Client: The target is a carrier domain-containing protein from Gammaproteobacteria.

Target sequence: MSDKMTQVRITDFILDRLSAQTHQPKENIDIQLPLANYGVDSIHALSLCAELEEWLNIEIEPTIAWDYPTIAQMAEFLESEVTAASR

Starting nanobody, numbered sequentially: QVQLQESGGGLVQPGGSLRLSCAASGDTSSIDYMGWYRQAPGHQRELVAVKTRHGYTWYTESVKGRFTISRDNARKMVYLQMNSLKPEDTAVYYCNAVVTTNPRSLLAFDDYWGQGTQVTVSS

Backbone model:
Amino acid sequence: MSDKMTQVRITDFILDRLSAQTHQPKENIDIQLPLANYGVDSIHALSLCAELEEWLNIEIEPTIAWDYPTIAQMAEFLESEVTAASR
Amino acid sequence: QVQLQESGGGLVQPGGSLRLSCAASGDTSSIDYMGWYRQAPGHQRELVAVKTRHGYTWYTESVKGRFTISRDNARKMVYLQMNSLKPEDTAVYYCNAVVTTNPRSLLAFDDYWGQGTQVTVSS
């Protein structure tokens, strides 16, 4: 699976979880806008990070939602971490 | 098991258009992602476009605004409309389907591939 396909899958996963958490359709969520624009609080962000950690099978610092505040930025970072961990 | 069959490739002049089709058969209800890769001679296969089951789309930068992926779930088809074709788009195009085998793990998936269809953009 290519690095770009991995990034697409991570993006789609985050979109699914945010759609569920915010009760907004995925098409209403812009991956280039900060998560805070959709009312994501720190508890939601920590829950998302925990789900990602389990799904990706890597350790994820809970601060990544602040360091990479958009879905696009977060997915790009996480793809690089998944690639690094598989080495 | 999923089987994929591409069609619609051919020879076209620069600036022309082609529409690639991919028909999926077999256990198609489990497909999460459908997309297109391409491979030019001497290059590695690259992801061109992807559409997820839930409608998220992604395009590689060099084709944005020119290519459109669409998916007909009722007919189990995925399409790639390619407009404003350039010589650098010349490649074999492969349909790809991804089936998640364990939703709790990113690495638990199967890939399925078509045999490829040649697209040649030349005057």

Consultant: None of these binders has been made or assayed; structures and outcomes alike are computed.

Client: For the first step, determine whether binding rises with tryptophan in place of the binder's Tyr33, in CDR1.

Consultant: No, predicted binding falls sharply. Tyrosine rests against the target's helical Arg9 and Asp12 and hydrogen-bonds to Asp12. With tryptophan, the complex has no reliable modelled arrangement, perhaps because the double ring is too bulky here. The starting design remains the incumbent.

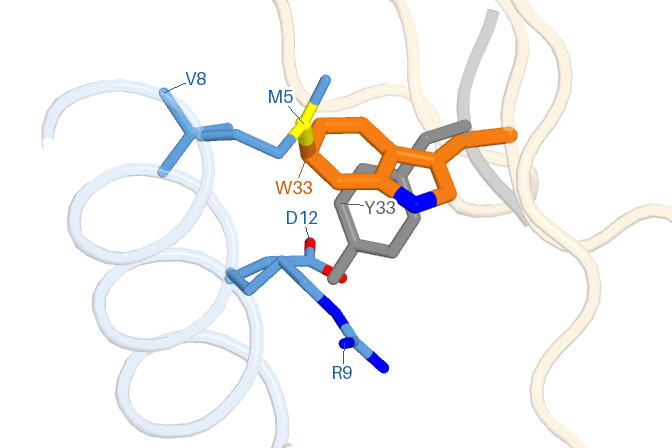
Tryptophan in place of Tyr33 near the target's Arg9 and Asp12, with the old side chain gray, the new one orange and target residues blue. Only one of the repeated predictions is pictured each time, with dashes for its possible hydrogen bonds; the text follows the consensus of the predictions, so the two can differ.

Client: How does glutamate in place of Tyr56, in CDR2, stack up against the incumbent?

Consultant: Behind it on predicted binding. The tyrosine covers the target's Val8, Thr11 and Leu15. Glutamate gives up that packing and brings a negative charge near the target's Asp12, which probably repels it. The binder's Thr52 also stops packing against Asp12.

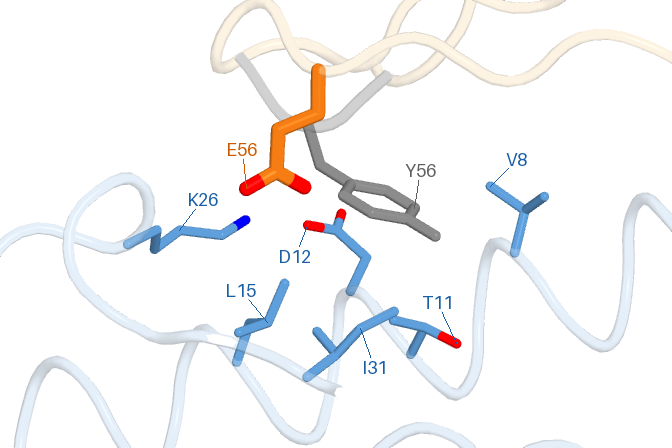
Glutamate in place of Tyr56, with the target's Val8, Thr11, Asp12 and Leu15.

Client: Does phenylalanine in place of Tyr33 help or hurt?

Consultant: Neither, as modelled. The hydrogen bond to the target's Asp12 goes, but the ring still meets Arg9 and Asp12 and adds Val8. A single aromatic ring seems to matter more than the hydroxyl. Tyrosine stays.

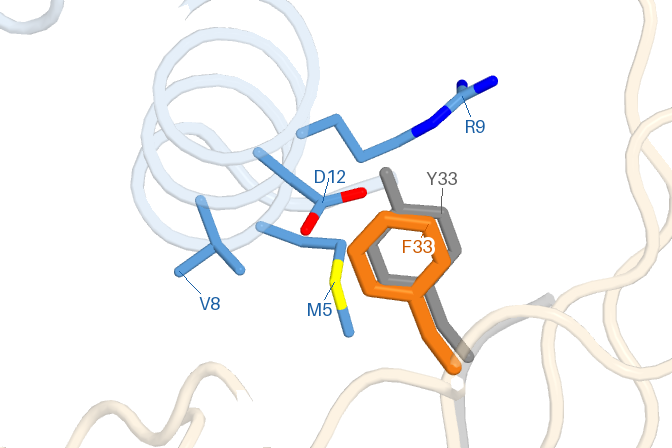
Phenylalanine in place of Tyr33, with the target's Val8, Arg9 and Asp12.

Client: Is leucine in place of Asp111, in CDR3, a gain or a loss?

Consultant: A predicted loss. Aspartate only grazes Met1, in the target's N-terminal loop, whereas leucine packs against it. That added contact doesn't explain the decline.

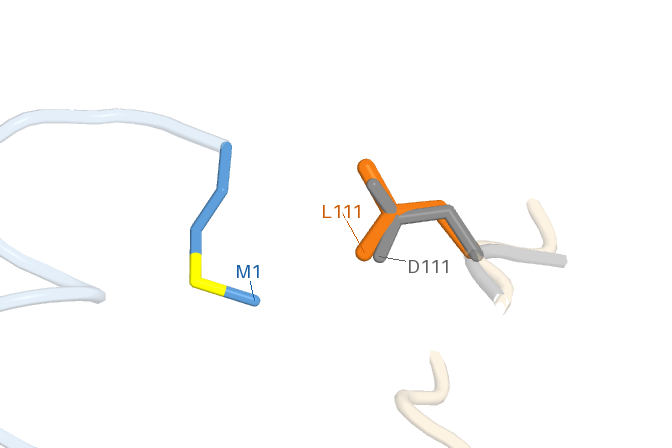
Leucine in place of Asp111, with the target's Met1.

Client: Does binding rise with histidine in place of Arg104, in CDR3?

Consultant: No, it stays flat in the prediction. Arginine forms a salt bridge with the target's Glu54, while the shorter histidine just brushes Glu54 and Trp55. The bridge appears dispensable, though the incumbent keeps it.

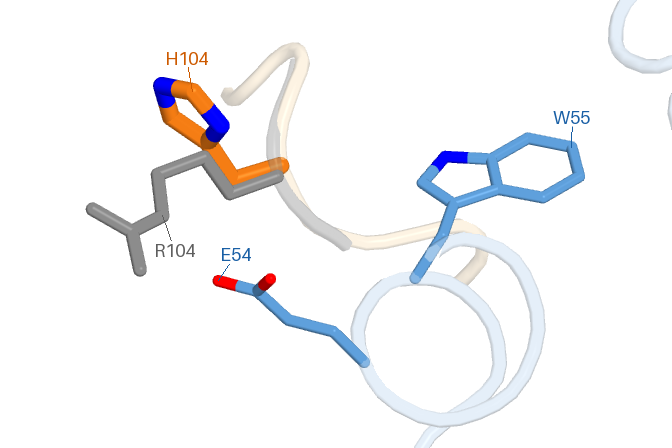
Histidine in place of Arg104, with the target's Glu54 and Trp55.

Client: How does methionine in place of Asp111 compare with the incumbent?

Consultant: It is predicted to trail. Methionine reaches the target's Met5, but the binder's Val98 and Phe109 lose their hold on Met1. Both hydrophobic replacements fare worse, so aspartate may support the loop in a way these contacts don't show.

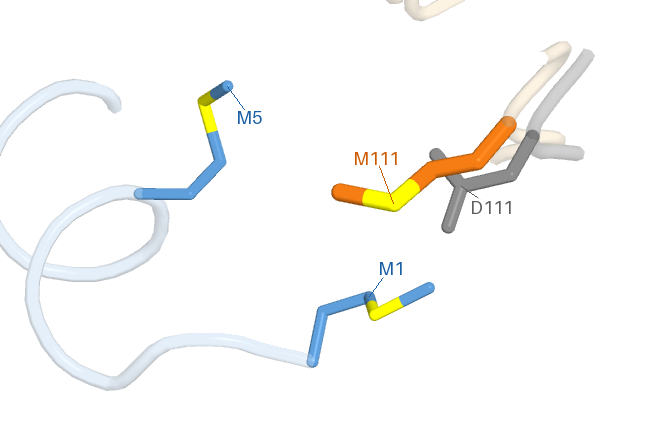
Methionine in place of Asp111, with the target's Met1 and Met5.

Client: Does glutamate in place of Thr100, in CDR3, help or hurt?

Consultant: It helps predicted binding. Threonine hardly reaches the target's Arg9; the longer, negatively charged glutamate forms a salt bridge with it, the likely source of the gain. The binder's His54 also picks up a hydrogen bond to the target's Asp12. This becomes the incumbent.

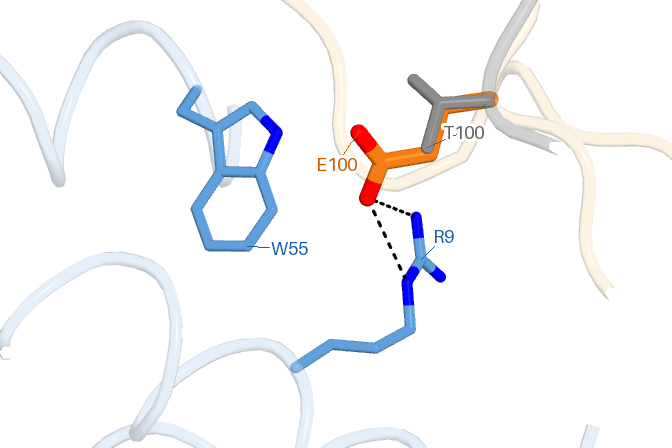
Glutamate in place of Thr100, with the target's Arg9 and Trp55.

Client: Is phenylalanine in place of Leu106, also in CDR3, a gain or a loss?

Consultant: A computed gain. Leucine sits among the target's Arg9, Trp55, Leu56 and Val82, with backbone hydrogen bonds to Arg9 and Trp55. Phenylalanine preserves all of that and reaches Thr6 too, apparently filling this largely hydrophobic pocket better. It joins Glu100 in the incumbent.

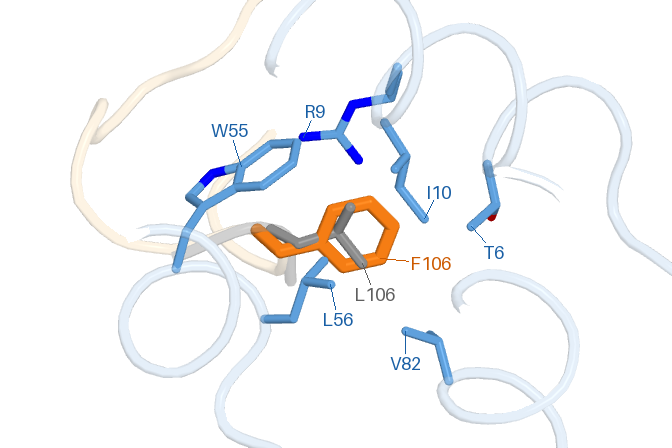
Phenylalanine in place of Leu106, with the target's Thr6, Arg9, Trp55, Leu56 and Val82.

Client: Determine whether binding rises with tyrosine in place of Trp58, in CDR2.

Consultant: No, predicted binding holds about steady. Tryptophan lies against the target's Lys4 and Val8; the smaller tyrosine keeps only Val8, which seems sufficient. Tryptophan stays.

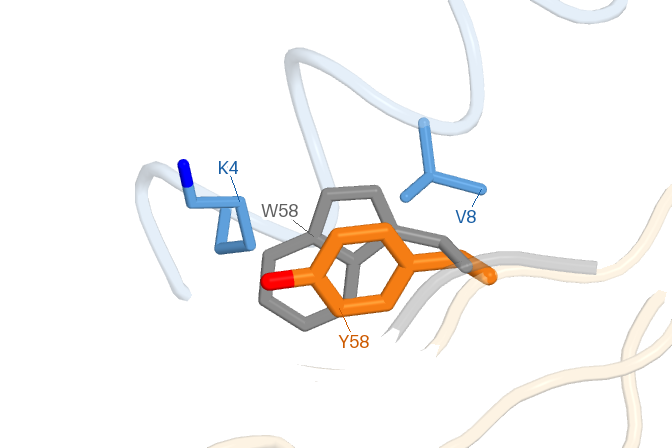
Tyrosine in place of Trp58, with the target's Lys4 and Val8.

Client: How does glutamine in place of Phe106 stack up?

Consultant: Behind the incumbent, by prediction. Glutamine retains the backbone bonds and adds a hydrogen bond to the target's Arg9, but its packing shrinks to Trp55 and Leu56. The polar bond apparently can't repay the lost packing on Thr6, Arg9 and Val82.

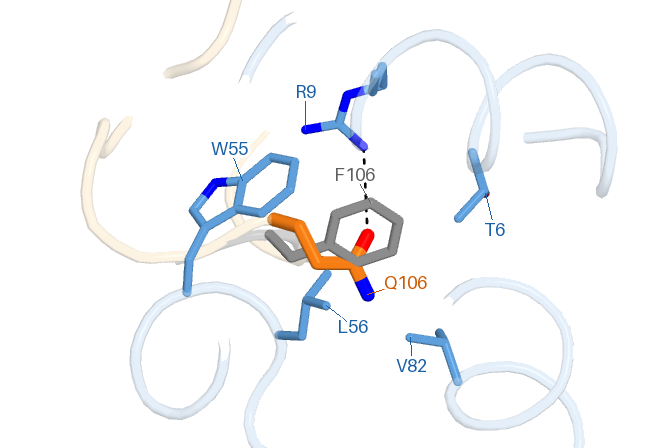
Glutamine in place of Phe106, with the target's Thr6, Arg9, Trp55, Leu56 and Val82.

Client: Does valine in place of Thr52, in CDR2, help or hurt?

Consultant: Neither, in the prediction. Valine has threonine's shape without the hydroxyl, so it still packs against the target's Asp12 but cannot hydrogen-bond to it. The binder's His54 also leaves the target's Lys26. Neither contact looks essential, and threonine stays for this step.

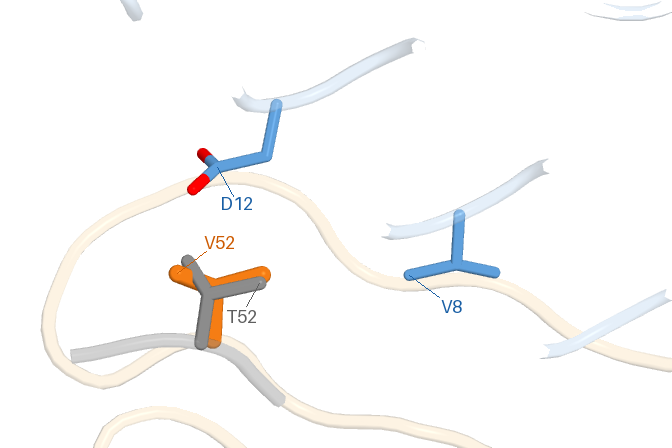
Valine in place of Thr52, with the target's Val8 and Asp12.

Client: Is serine in place of Asn96, at the base of CDR3, a gain or a loss?

Consultant: Seemingly a wash for predicted binding. Neither side chain makes lasting contact with the target, and asparagine is retained.

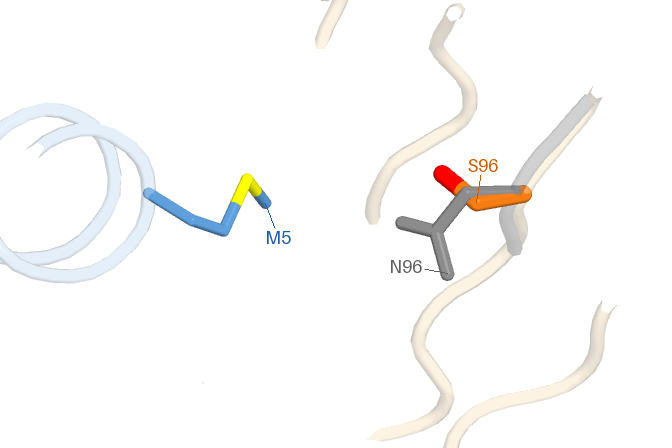
Serine in place of Asn96, with the target's Met5.

Client: Does binding rise with valine in place of Phe106?

Consultant: No, it is predicted to fall. Valine keeps the backbone bonds and still meets the target's Trp55, Leu56 and Val82, but no longer packs against Thr6 or Arg9. The binder's Tyr33 also loses a contact with the target's Met5. The pocket seems to need size as well as hydrophobicity.

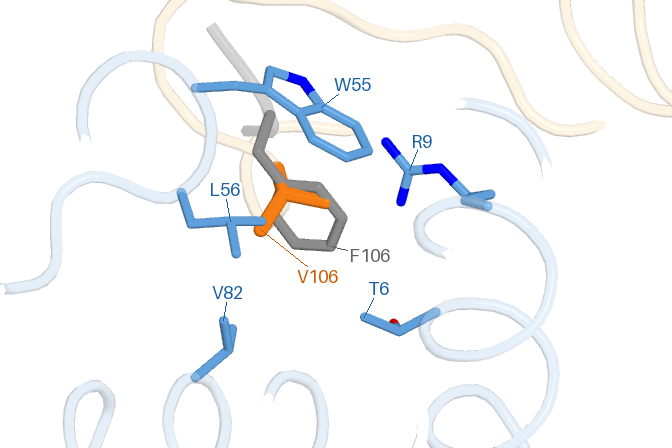
Valine in place of Phe106, with the target's Thr6, Arg9, Trp55, Leu56 and Val82.

Client: How does alanine in place of Pro103, in CDR3, compare with the incumbent?

Consultant: Roughly level, as computed. Both merely skim the target's Trp55, and proline's rigidity seems to count for little here. Proline stays.

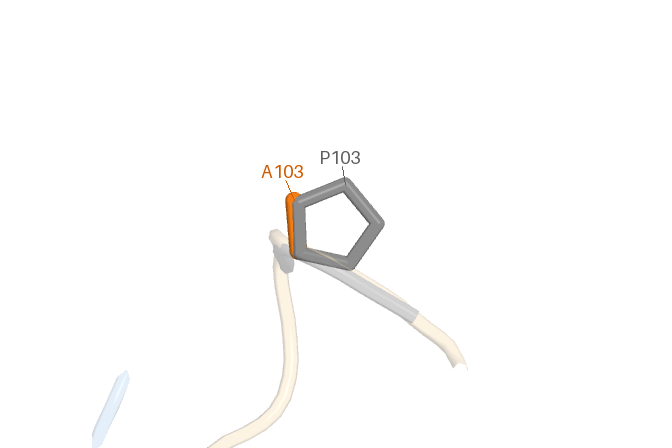
Alanine in place of Pro103, with no target residue close enough to be drawn.

Client: Does serine in place of Thr52 help or hurt?

Consultant: It is predicted to help. Serine gives up threonine's hydrogen bond and packing, scarcely touching the target's Asp12, and the binder's His54 leaves the target's Lys26. However, the binder's Tyr56 now packs against Asp12, and its Glu100 against Arg9. Since valine was level, the gain may come from removing a branched side chain so that neighbors settle closer. Ser52 enters the incumbent.

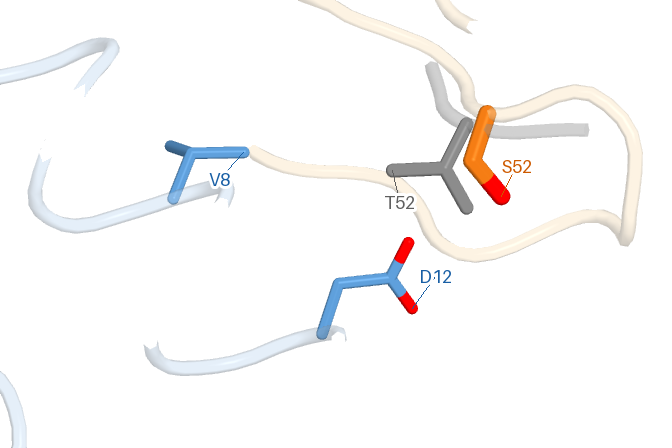
Serine in place of Thr52, with the target's Val8 and Asp12.

Client: Is tyrosine in place of Ser105, in CDR3, a gain or a loss?

Consultant: Neither, by prediction. Despite its size, tyrosine only glances off the target's Trp55, as serine does, so the ring finds no useful surface. Serine stays.

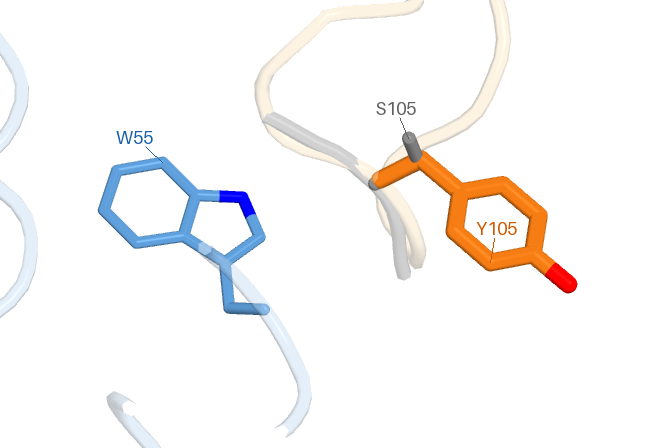
Tyrosine in place of Ser105, with the target's Trp55.

Client: With Ser52 present, determine whether binding rises with tyrosine in place of Trp58.

Consultant: No, the prediction is flat again. This time tyrosine covers both the target's Lys4 and Val8, just as tryptophan does. Either ring appears adequate, and the incumbent is unchanged.

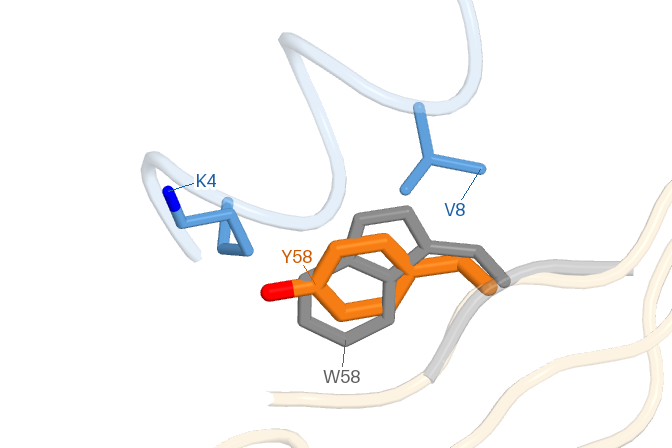
Tyrosine in place of Trp58 in the Ser52 design, with the target's Lys4 and Val8.

Client: How does tryptophan in place of Glu100 stack up?

Consultant: Far behind on predicted binding. The salt bridge and packing with the target's Arg9 vanish, and tryptophan finds no stable contact of its own. Losing the charge pair probably matters, and the bulk may add to the cost.

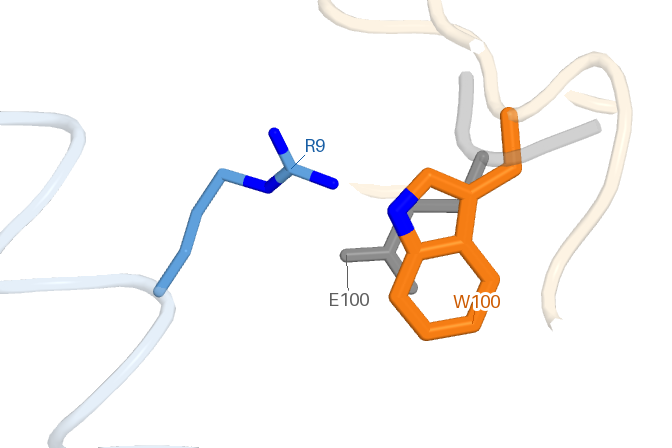
Tryptophan in place of Glu100, with the target's Arg9.

Client: Does glutamate in place of Asp110, in CDR3, help or hurt?

Consultant: Neither, as modelled. The charge is conserved and neither residue engages the target steadily, so aspartate stays.

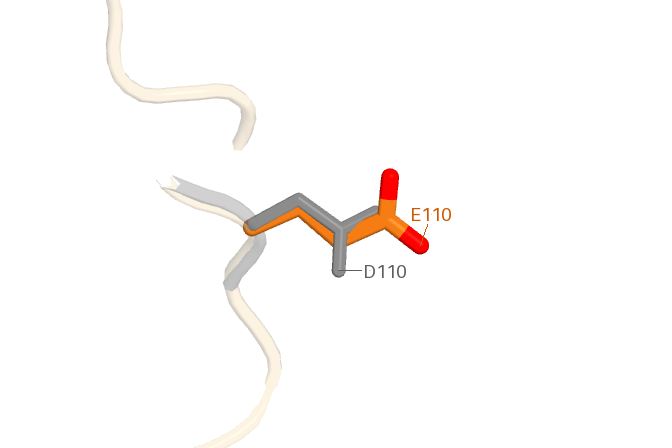
Glutamate in place of Asp110, with no target residue close enough to be drawn.

Client: Which design is best overall?

Consultant: The incumbent carrying Ser52, Glu100 and Phe106. Its predicted binding is far better than the starting design's, and its interface is modelled with confidence.

Final sequence: QVQLQESGGGLVQPGGSLRLSCAASGDTSSIDYMGWYRQAPGHQRELVAVKSRHGYTWYTESVKGRFTISRDNARKMVYLQMNSLKPEDTAVYYCNAVVETNPRSFLAFDDYWGQGTQVTVSS

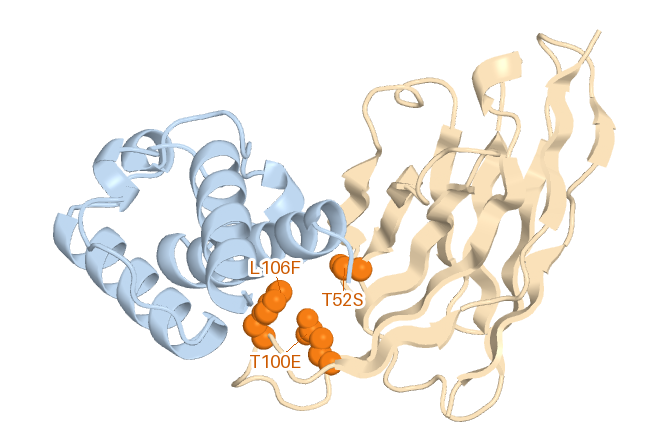
The whole final complex, target pale blue and binder pale orange, with side chains that differ from the start as orange spheres.

Client: What does this target want from a binder?

Consultant: The predictions favor engaging the target's Arg9 with an acidic side chain at binder position 100 and a large hydrophobic ring at 106. That ring also fills the pocket lined by the target's Thr6, Trp55, Leu56 and Val82, while the backbone there bonds to Arg9 and Trp55.

Along the target's helix from Lys4 to Leu15, they favor aromatic cover: tyrosine or phenylalanine at binder position 33, tyrosine at 56, and tryptophan or tyrosine at 58, with a small serine at 52. The binder's Leu47 and Val50 pack against the target's Met5, its Val98 and Phe109 against Met1, and its Tyr37 hydrogen-bonds to Ser2, though no step probes those positions directly.

They disfavor tryptophan at binder position 33 or 100, a negative charge at 56 beside the target's Asp12, a small or polar side chain at 106, and hydrophobic replacements for Asp111. Positions 96, 103, 104, 105 and 110 tolerate the replacements tried, with no predicted benefit.